The starting design is a 113-residue nanobody set against a thioredoxin family protein from Gracilibacillus, possibly a single domain of it.

Target sequence: MGQKHVSLYVSDNCEECEQIKEYIHNLDINFDVKNTTEDKRHLSELQEHDIYITPAVIIDDYYQIIGFNKDKINRILNV

Starting nanobody: DVQLQASGGGSVQAGGSLRLSCVASQNISSIYGLGWYRQVPGSQRERVALIAGGLIIYAGSVEGRFTISRDNAKNSIYLQMNNLKPEDSAVYYCRALSDRVYWGQGTQVTVSS

A model of the two together, with the target as the first chain:
């Protein structure tokens, strides 16, 4: 039962963040939601990956999806 | 996969200029992050200049002297390096941040006093 570590970074007042959260939730996969407005450590984590926008998805500390991109989500998560 | 080919390194006297070029195998208009890093032997690679979305970031040590730019038609990014100093001597690498991180081969820059 190999599980990918999927982390979704979001911010408050972000319509695209709510859309991607709902999309990934409906894929029935485990993922963590990291709100960068509620906890600035999450913002720092994202910026250490040289990513300065939300939403963003980091998978196994190796792949990233920047913005809400359904094609990339489907390809990288094999859905 | 993104393949990156860096060029334009060389030897120059302090105060001189060089322009580095990096050609990507894919359309760079769809790549979120494009940048230049450098490495001195025995040290970690350090970020020199980065274009990330609409944001441009420079290392403090090069700000005002170096300019990163892109040419989407040529699938290239550039680093214009002016007023070069001996401490700018390093191997320079271009980097693409896409679905994952991709690195080009290094190009040596040597600045003599």
């Amino acid at each position: 039962m190999g599980q990918k570590h999927v982390s979704l970074y979001v911010s408050d007042n972000c319509e695209e963040c709510e859309q991607i959260k709902e999309y990934i939730h409906n894929l029935d996969i485990n993922f963590d939601v990291k709100n960068t407005t509620e906890d600035k450590r999450h913002l720092s984590e994202l910026q250490e990956h040289d990513i300065y926008i939300t939403p963003a998805v980091i998978i196994d500390d190796y792949y990233q999806i920047i913005g809400f991109n359904k094609d990339k989500i489907n390809r990288i998560l094999n859905v | 996969d993104v393949q990156l080919q860096a060029s334009g390194g060389g030897s120059v006297q302090a105060g001189g200029s060089l322009r580095l070029s990096c050609v990507a195998s894919q359309n760079i208009s769809s790549i979120y992050g494009l940048g230049w890093y450098r490495q001195v032997p025995g040290s970690q690679r350090e970020r020199v200049a980065l274009i990330a979305g609409g944001l441009i970031i420079y290392a403090g040590s090069v700000e005002g002297r170096f300019t990163i730019s892109r040419d989407n038609a040529k699938n290239s990014i550039y680093l214009q390096m002016n007023n070069l100093k001996p401490e700018d001597s390093a191997v320079y690498y271009c980097r693409a941040l896409s679905d994952r991180v991709y690195w080009g081969q290094g190009t040596q820059v040597t600045v003599s006093s």

Residues are numbered sequentially along each chain, not by an antibody scheme. The binder gathers around a target loop running from Asp50 to Ile53. Its Tyr37, Arg47, Leu50, Arg95 and Leu97 surround target Asp50, while its Ala52, Leu55 and Ile57 rest against target Tyr52. Tyr32 in CDR1 lies on a patch of target isoleucines, and CDR3 runs beside the target strand carrying Tyr62, Tyr63 and Gln64.

All structures and binding effects here are predictions from computer-built interfaces, not measurements. Each design applies one or more swaps to the baseline, the best design so far.

## Design 1: S98Y

Problem: Binder Ser98, in CDR3, only grazes target Gln64. What does the much larger side chain of S98Y do?

Solution: The swap is predicted to boost binding, and it enters the baseline. Tyr98 lies against target Lys72, probably because its ring can reach a lysine hydrocarbon stem that serine cannot.

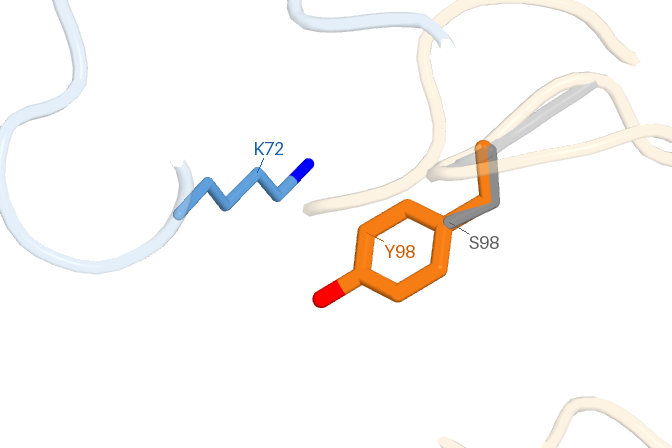
S98Y beside target Lys72, with the old side chain in gray, the new one in orange and the target in blue. Only one of the repeated predictions is pictured each time, with dashes for its possible hydrogen bonds; the text follows the consensus of the predictions, so the two can differ.

## Design 2: D99N

Problem: Binder Asp99 shares a backbone-to-backbone hydrogen bond with target Gln64. Does D99N, which keeps the shape but removes the charge, matter?

Solution: The design is expected to be a far weaker binder, and the baseline stays. No reliable pose emerges. Asparagine could make the same backbone bond, so the charge likely matters, perhaps because target Arg75 is nearby.

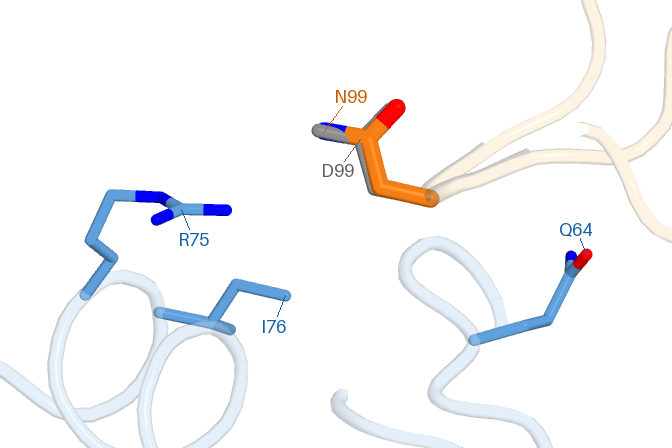
D99N with target Gln64, Arg75 and Ile76.

## Design 3: I31F and L55K

Problem: Binder Ile31 has no lasting target contact, while Leu55 leans on target Tyr52. How do I31F and L55K fare together?

Solution: The pair is expected to enhance affinity, and both carry forward. Neither new residue holds a steady contact, but others shift. Binder Arg95 trades its salt bridge to target Asp50 for a hydrogen bond to the His49 backbone. Binder Leu97 leaves target Asp50 for Ile66, and the binder's Tyr98 backbone bonds to target Lys72. The benefit may be indirect, and neither swap can take sole credit.

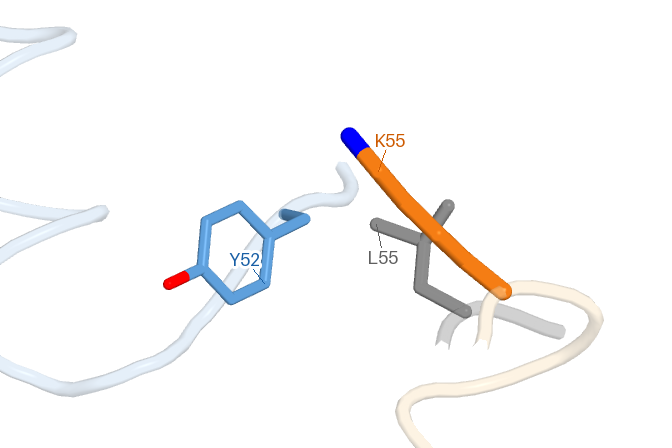
L55K near target Tyr52.

## Design 4: Y32T

Problem: Binder Tyr32 covers target Ile51, Ile53 and Ile66 and hydrogen-bonds to the backbone of target Tyr52. What follows from Y32T?

Solution: Predicted binding weakens sharply, so the swap is dropped. Thr32 reaches only Ile66, although binder Leu50 gains contact with target Tyr52. Threonine seems too short to cover the patch or deliver its hydroxyl to the backbone.

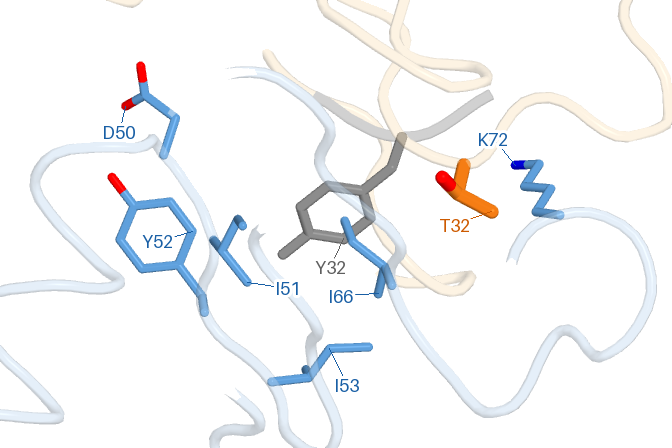
Y32T among target Ile51, Tyr52, Ile53 and Ile66.

## Design 5: Y32F

Problem: Y32F keeps the binder ring that covers those isoleucines and removes its hydroxyl. What changes?

Solution: By the model, this design is far less likely to bind, and it cannot be placed with confidence. The hydroxyl's bond to the target Tyr52 backbone probably anchors the ring. The binder keeps Tyr32.

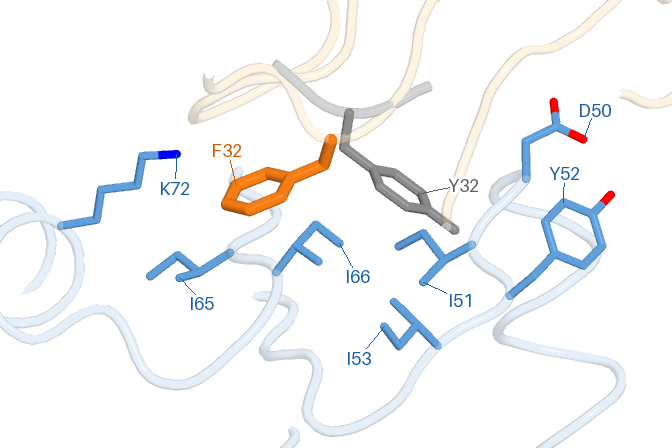
Y32F overlaid on the baseline pose, with target Ile51, Tyr52, Ile53 and Ile66.

## Design 6: Y98V and D99Q

Problem: Binder Tyr98 meets target Lys72, and in the current baseline Asp99 forms a salt bridge with target Arg75 alongside its Gln64 bond. What do Y98V and D99Q bring?

Solution: They are predicted to diminish binding greatly and are discarded. The pose is uncertain. Valine offers less reach and glutamine no charge, so either could contribute.

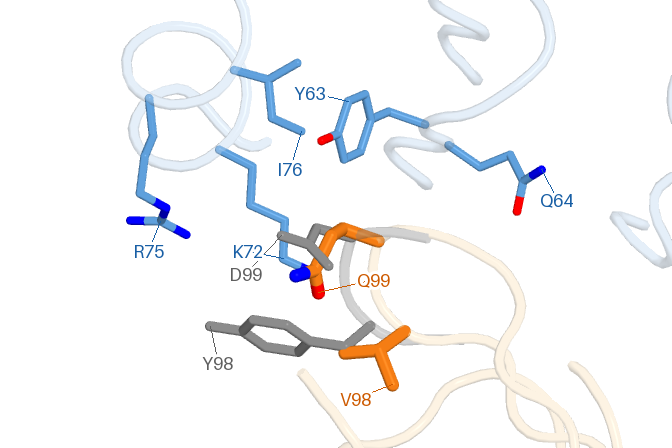
Y98V and D99Q with target Gln64, Lys72 and Arg75.

## Design 7: A52F

Problem: Binder Ala52, in CDR2, now just brushes target Tyr52. What happens when A52F puts a ring there?

Solution: The swap is expected to reduce affinity, so alanine stays. Phe52 touches target Ile51, Tyr52, Ile53 and Ile66, but binder Tyr32 loses its hydrogen bond and binder Leu50 shifts from target Asp50 to Tyr52. The new ring appears to compete for the patch Tyr32 already occupies.

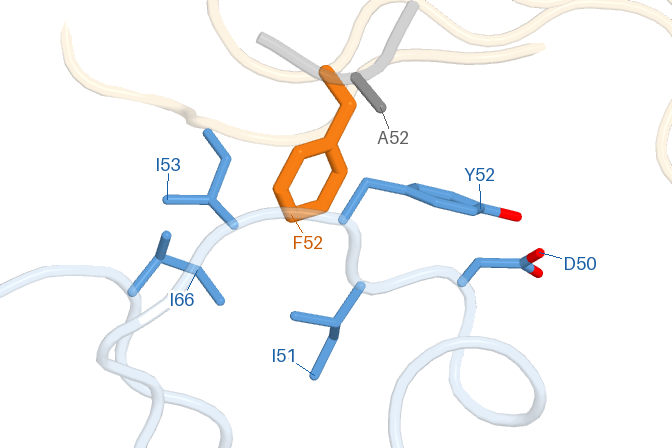
A52F with target Asp50 through Ile53 and Ile66.

## Design 8: Y32L and D99Y

Problem: Binder Tyr32 sits on the isoleucine patch, and Asp99 engages target Gln64 and Arg75. Where do Y32L and D99Y lead?

Solution: A much weaker binder is expected, with no dependable pose, and the baseline holds. Losing the hydroxyl at 32 or the charge at 99 may each be enough, judging by the single swaps.

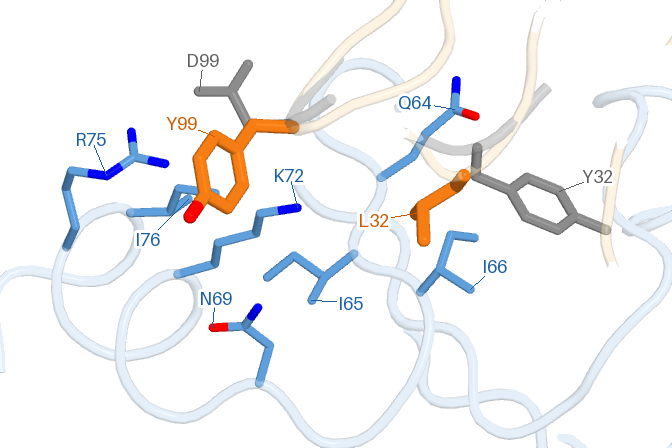
Y32L and D99Y on the baseline pose, with target Gln64, Ile66 and Arg75.

## Design 9: Y32L and I57P

Problem: Binder Tyr32 bonds to the backbone of target Tyr52, the residue that binder Ile57 rests against. What about Y32L with I57P?

Solution: The pair is predicted to weaken binding severely and is set aside. The model finds no settled placement. Leucine cannot supply tyrosine's hydrogen bond, and proline may also distort CDR2.

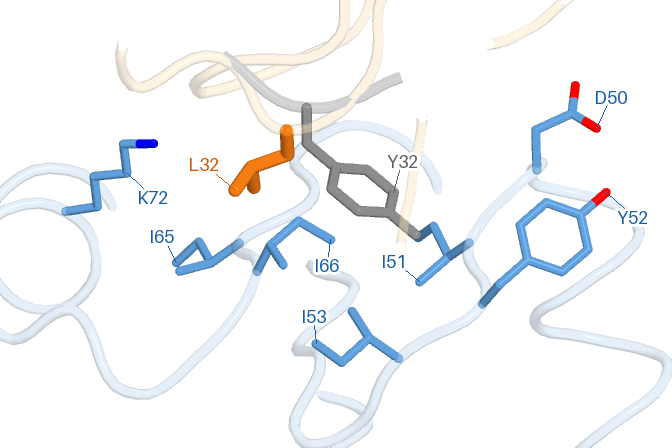
Y32L laid onto the baseline pose near target Ile51, Tyr52, Ile53 and Ile66.

## Design 10: Y98W and R100S

Problem: Binder Tyr98 contacts target Lys72, while Arg100 lies along target Tyr62 and Tyr63, hydrogen-bonding to the former. How do Y98W and R100S play out?

Solution: Binding becomes far less likely, by the model, and the baseline is unchanged. No trustworthy pose appears. Serine is probably too short to replace arginine along the tyrosines, though this design cannot separate the two swaps.

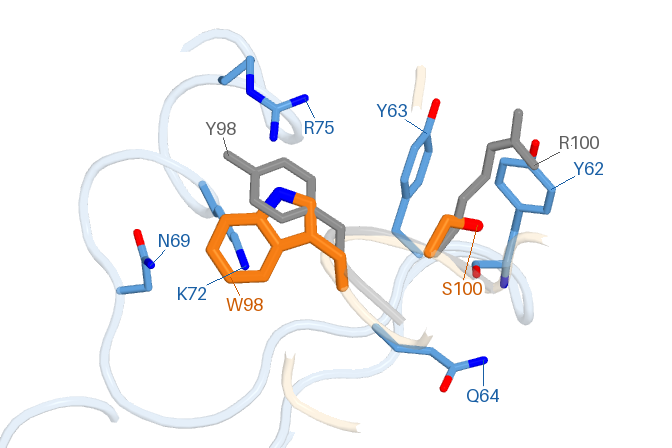
Y98W and R100S on the baseline pose, with target Tyr62, Tyr63 and Lys72.

## Design 11: I57K and R100M

Problem: Binder Ile57 touches target Tyr52, and Arg100 touches target Tyr62 and Tyr63. What if I57K adds a charge while R100M removes one?

Solution: Expected affinity falls steeply, and neither swap is kept. The geometry is unresolved, but lysine may suit the nonpolar contact poorly, and methionine lacks arginine's hydrogen-bond donors.

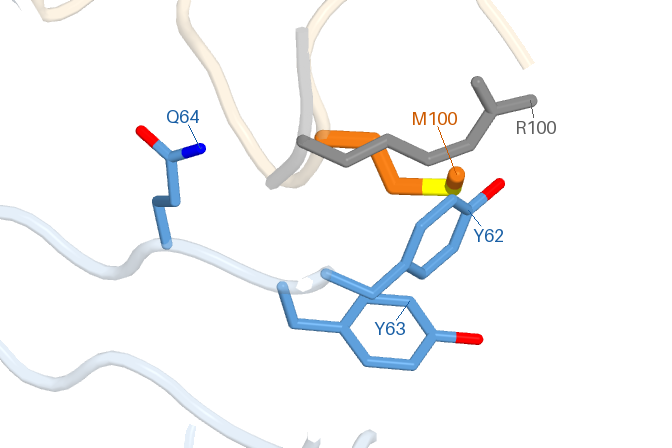
R100M overlaid on the baseline pose beside target Tyr62, Tyr63 and Gln64.

## Design 12: I57Q

Problem: Binder Ile57's one partner is target Tyr52. What does I57Q do alone?

Solution: It is predicted to diminish binding greatly, leaving no clear pose, so Ile57 stays. A branched, nonpolar side chain likely fits against the tyrosine better than flexible, polar glutamine.

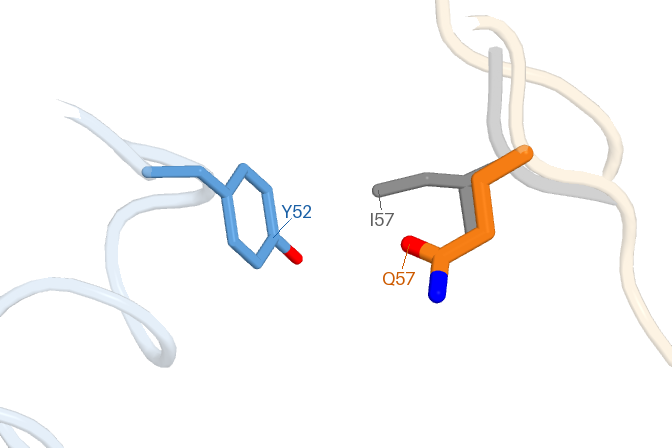
I57Q on the baseline pose beside target Tyr52.

## Design 13: Y32T, I57V and Y98F

Problem: Binder Tyr32, Ile57 and Tyr98 meet the target's isoleucine patch, Tyr52 and Lys72, respectively. What comes of trimming them with Y32T, I57V and Y98F?

Solution: The result is expected to be a far weaker binder and is not adopted. Its placement is doubtful. Y32T could account for this by itself, so we learn little about the other swaps.

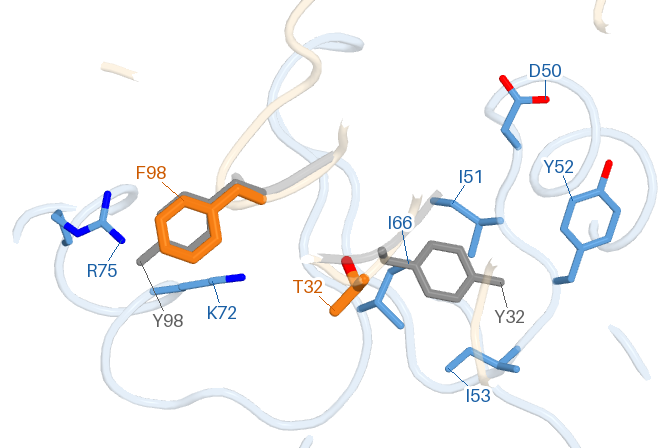
Y32T and Y98F with target Ile51, Tyr52, Ile53, Ile66 and Lys72.

## Design 14: I57L and Y98R

Problem: Binder Ile57 rests on target Tyr52, and Tyr98 on target Lys72. How does the interface respond to I57L and Y98R?

Solution: The swaps are expected to reduce affinity sharply, and the baseline stands. No convincing pose forms. Target Lys72 and Arg75 may repel the arginine, and leucine's different branching could matter too.

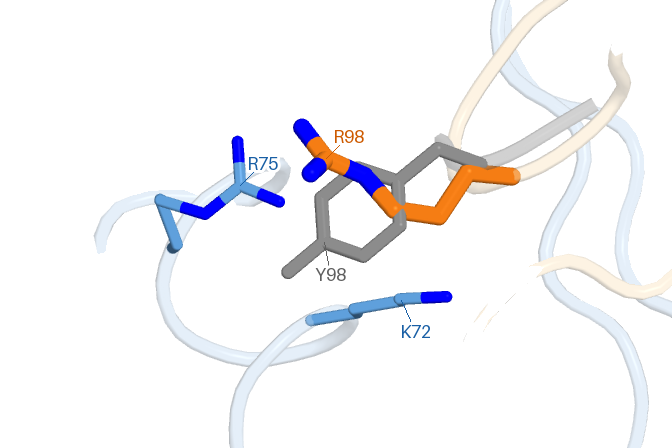
Y98R laid onto the baseline pose near target Lys72 and Arg75.

## Design 15: L97N, D99R and V101F

Problem: In CDR3, Leu97 contacts target Gln64 and Ile66, Asp99 bonds to target Gln64 and Arg75, and Val101 skims Gln64. What do L97N, D99R and V101F do?

Solution: The model rates binding as far less likely and gives no firm pose, so all are dropped. Plausible causes include a positive charge facing Arg75 and a polar group facing Ile66.

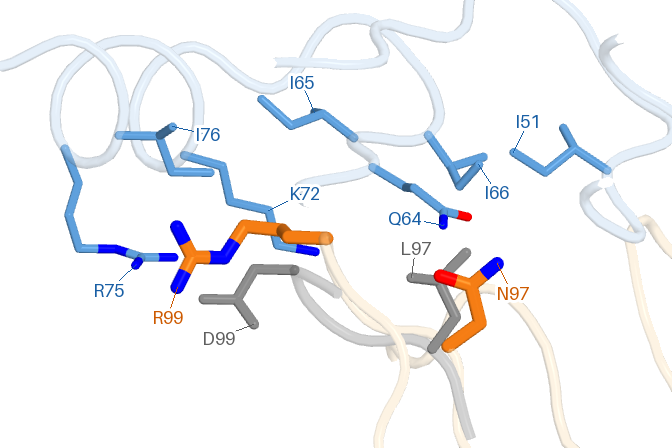
L97N and D99R on the baseline pose, with target Gln64, Ile66 and Arg75.

## Design 16: I57Y and L97Y

Problem: Binder Ile57 meets target Tyr52, and Leu97 meets target Gln64 and Ile66. What is the effect of two new rings, I57Y and L97Y?

Solution: They are predicted to weaken binding greatly and are not kept. Both spots may be too tight for tyrosine, though without a reliable pose that is a guess.

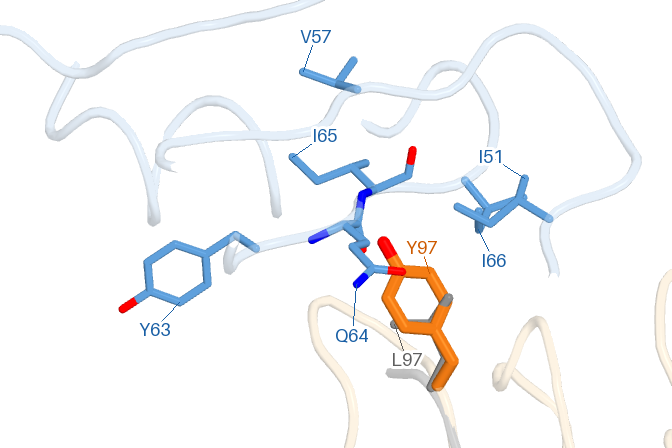
L97Y overlaid on the baseline pose among target Ile51, Gln64 and Ile66.

## Design 17: K55L and Y98L

Problem: Binder Lys55 has no stable partner, while Tyr98 lies on target Lys72. What happens when K55L restores the original leucine alongside Y98L?

Solution: A much weaker binder is expected, its position uncertain, and the baseline remains. Leucine may replace the ring at 98 poorly, or the reversal may undo part of Design 3's gain.

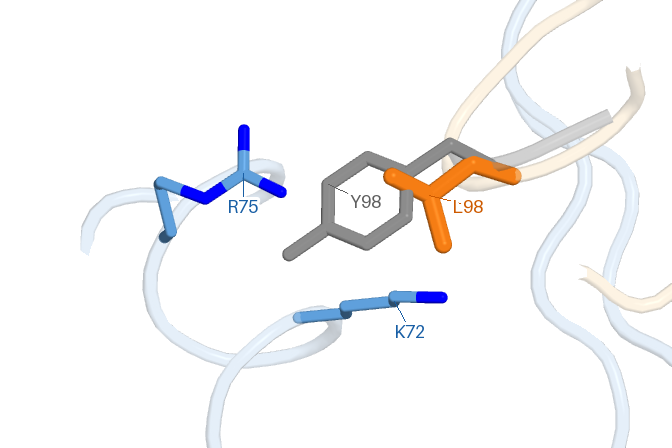
Y98L on the baseline pose near target Lys72 and Arg75.

## Design 18: G33S, L34M and Y98W

Problem: Binder Gly33 and Leu34, in CDR1, make no consistent target contact, and Tyr98 holds target Lys72. How do G33S, L34M and Y98W fare?

Solution: Together they are predicted to strengthen binding, and this becomes the baseline. Trp98 keeps both the packing and the backbone hydrogen bond with Lys72, while Ser33 and Met34 gain no steady partner. The contacts therefore don't explain the gain, which could come from the broader ring or from CDR1. Since tryptophan is tolerated here, R100S looks the likelier cause in Design 10.

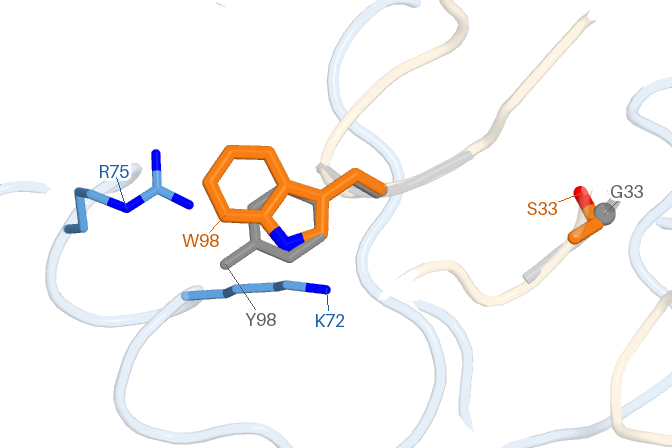
Y98W and G33S, with target Lys72 and Arg75.

## Design 19: L50K, D99H and V101Y

Problem: Binder Leu50 rests on target Asp50, binder Asp99 bonds to target Gln64 and Arg75, and binder Val101 lightly touches Gln64. What results from L50K, D99H and V101Y?

Solution: The trio is predicted to diminish binding severely and is discarded. No credible pose emerges. Losing the salt bridge is a likely contributor, and lysine may crowd the binder arginines already near target Asp50.

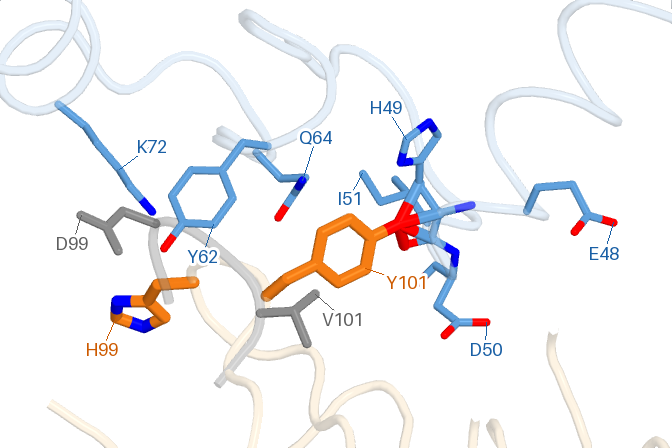
D99H and V101Y with target His49, Asp50, Tyr62 and Gln64.

## What this target wants

The best overall is Design 18, carrying I31F, G33S, L34M, L55K and S98W relative to the start. It is expected to be a far stronger binder than the starting nanobody, and its interface is modelled with confidence.

Final sequence: DVQLQASGGGSVQAGGSLRLSCVASQNISSFYSMGWYRQVPGSQRERVALIAGGKIIYAGSVEGRFTISRDNAKNSIYLQMNNLKPEDSAVYYCRALWDRVYWGQGTQVTVSS

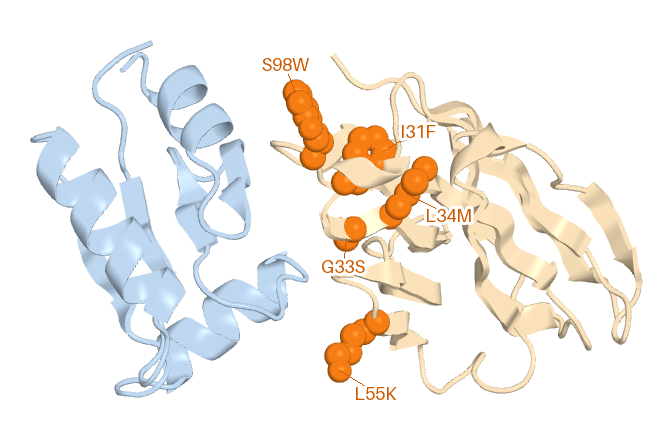
The final complex, with the target in pale blue, the binder in pale orange and side chains that differ from the start as orange spheres.

The clearest preferences come from single swaps. The predictions favor tyrosine at binder position 32, with its ring on the target's isoleucines and its hydroxyl at the Tyr52 backbone. They also favor nonpolar Ile57 against target Tyr52, negatively charged Asp99 near target Arg75, and a large aromatic at 98 against target Lys72.

Binder Tyr37, Arg47 and Leu50 around target Asp50, Leu97 on target Gln64 and Ile66, and Arg100 along target Tyr62 and Tyr63 also carry the interface, though none is tested alone. Swaps at binder positions 31, 33, 34 and 55 appear only in combinations, so their individual value is unknown.

The predictions argue against removing the hydroxyl at 32, neutralizing 99, making 57 polar or putting a bulky ring at binder position 52, where added contact comes at the cost of an existing hydrogen bond.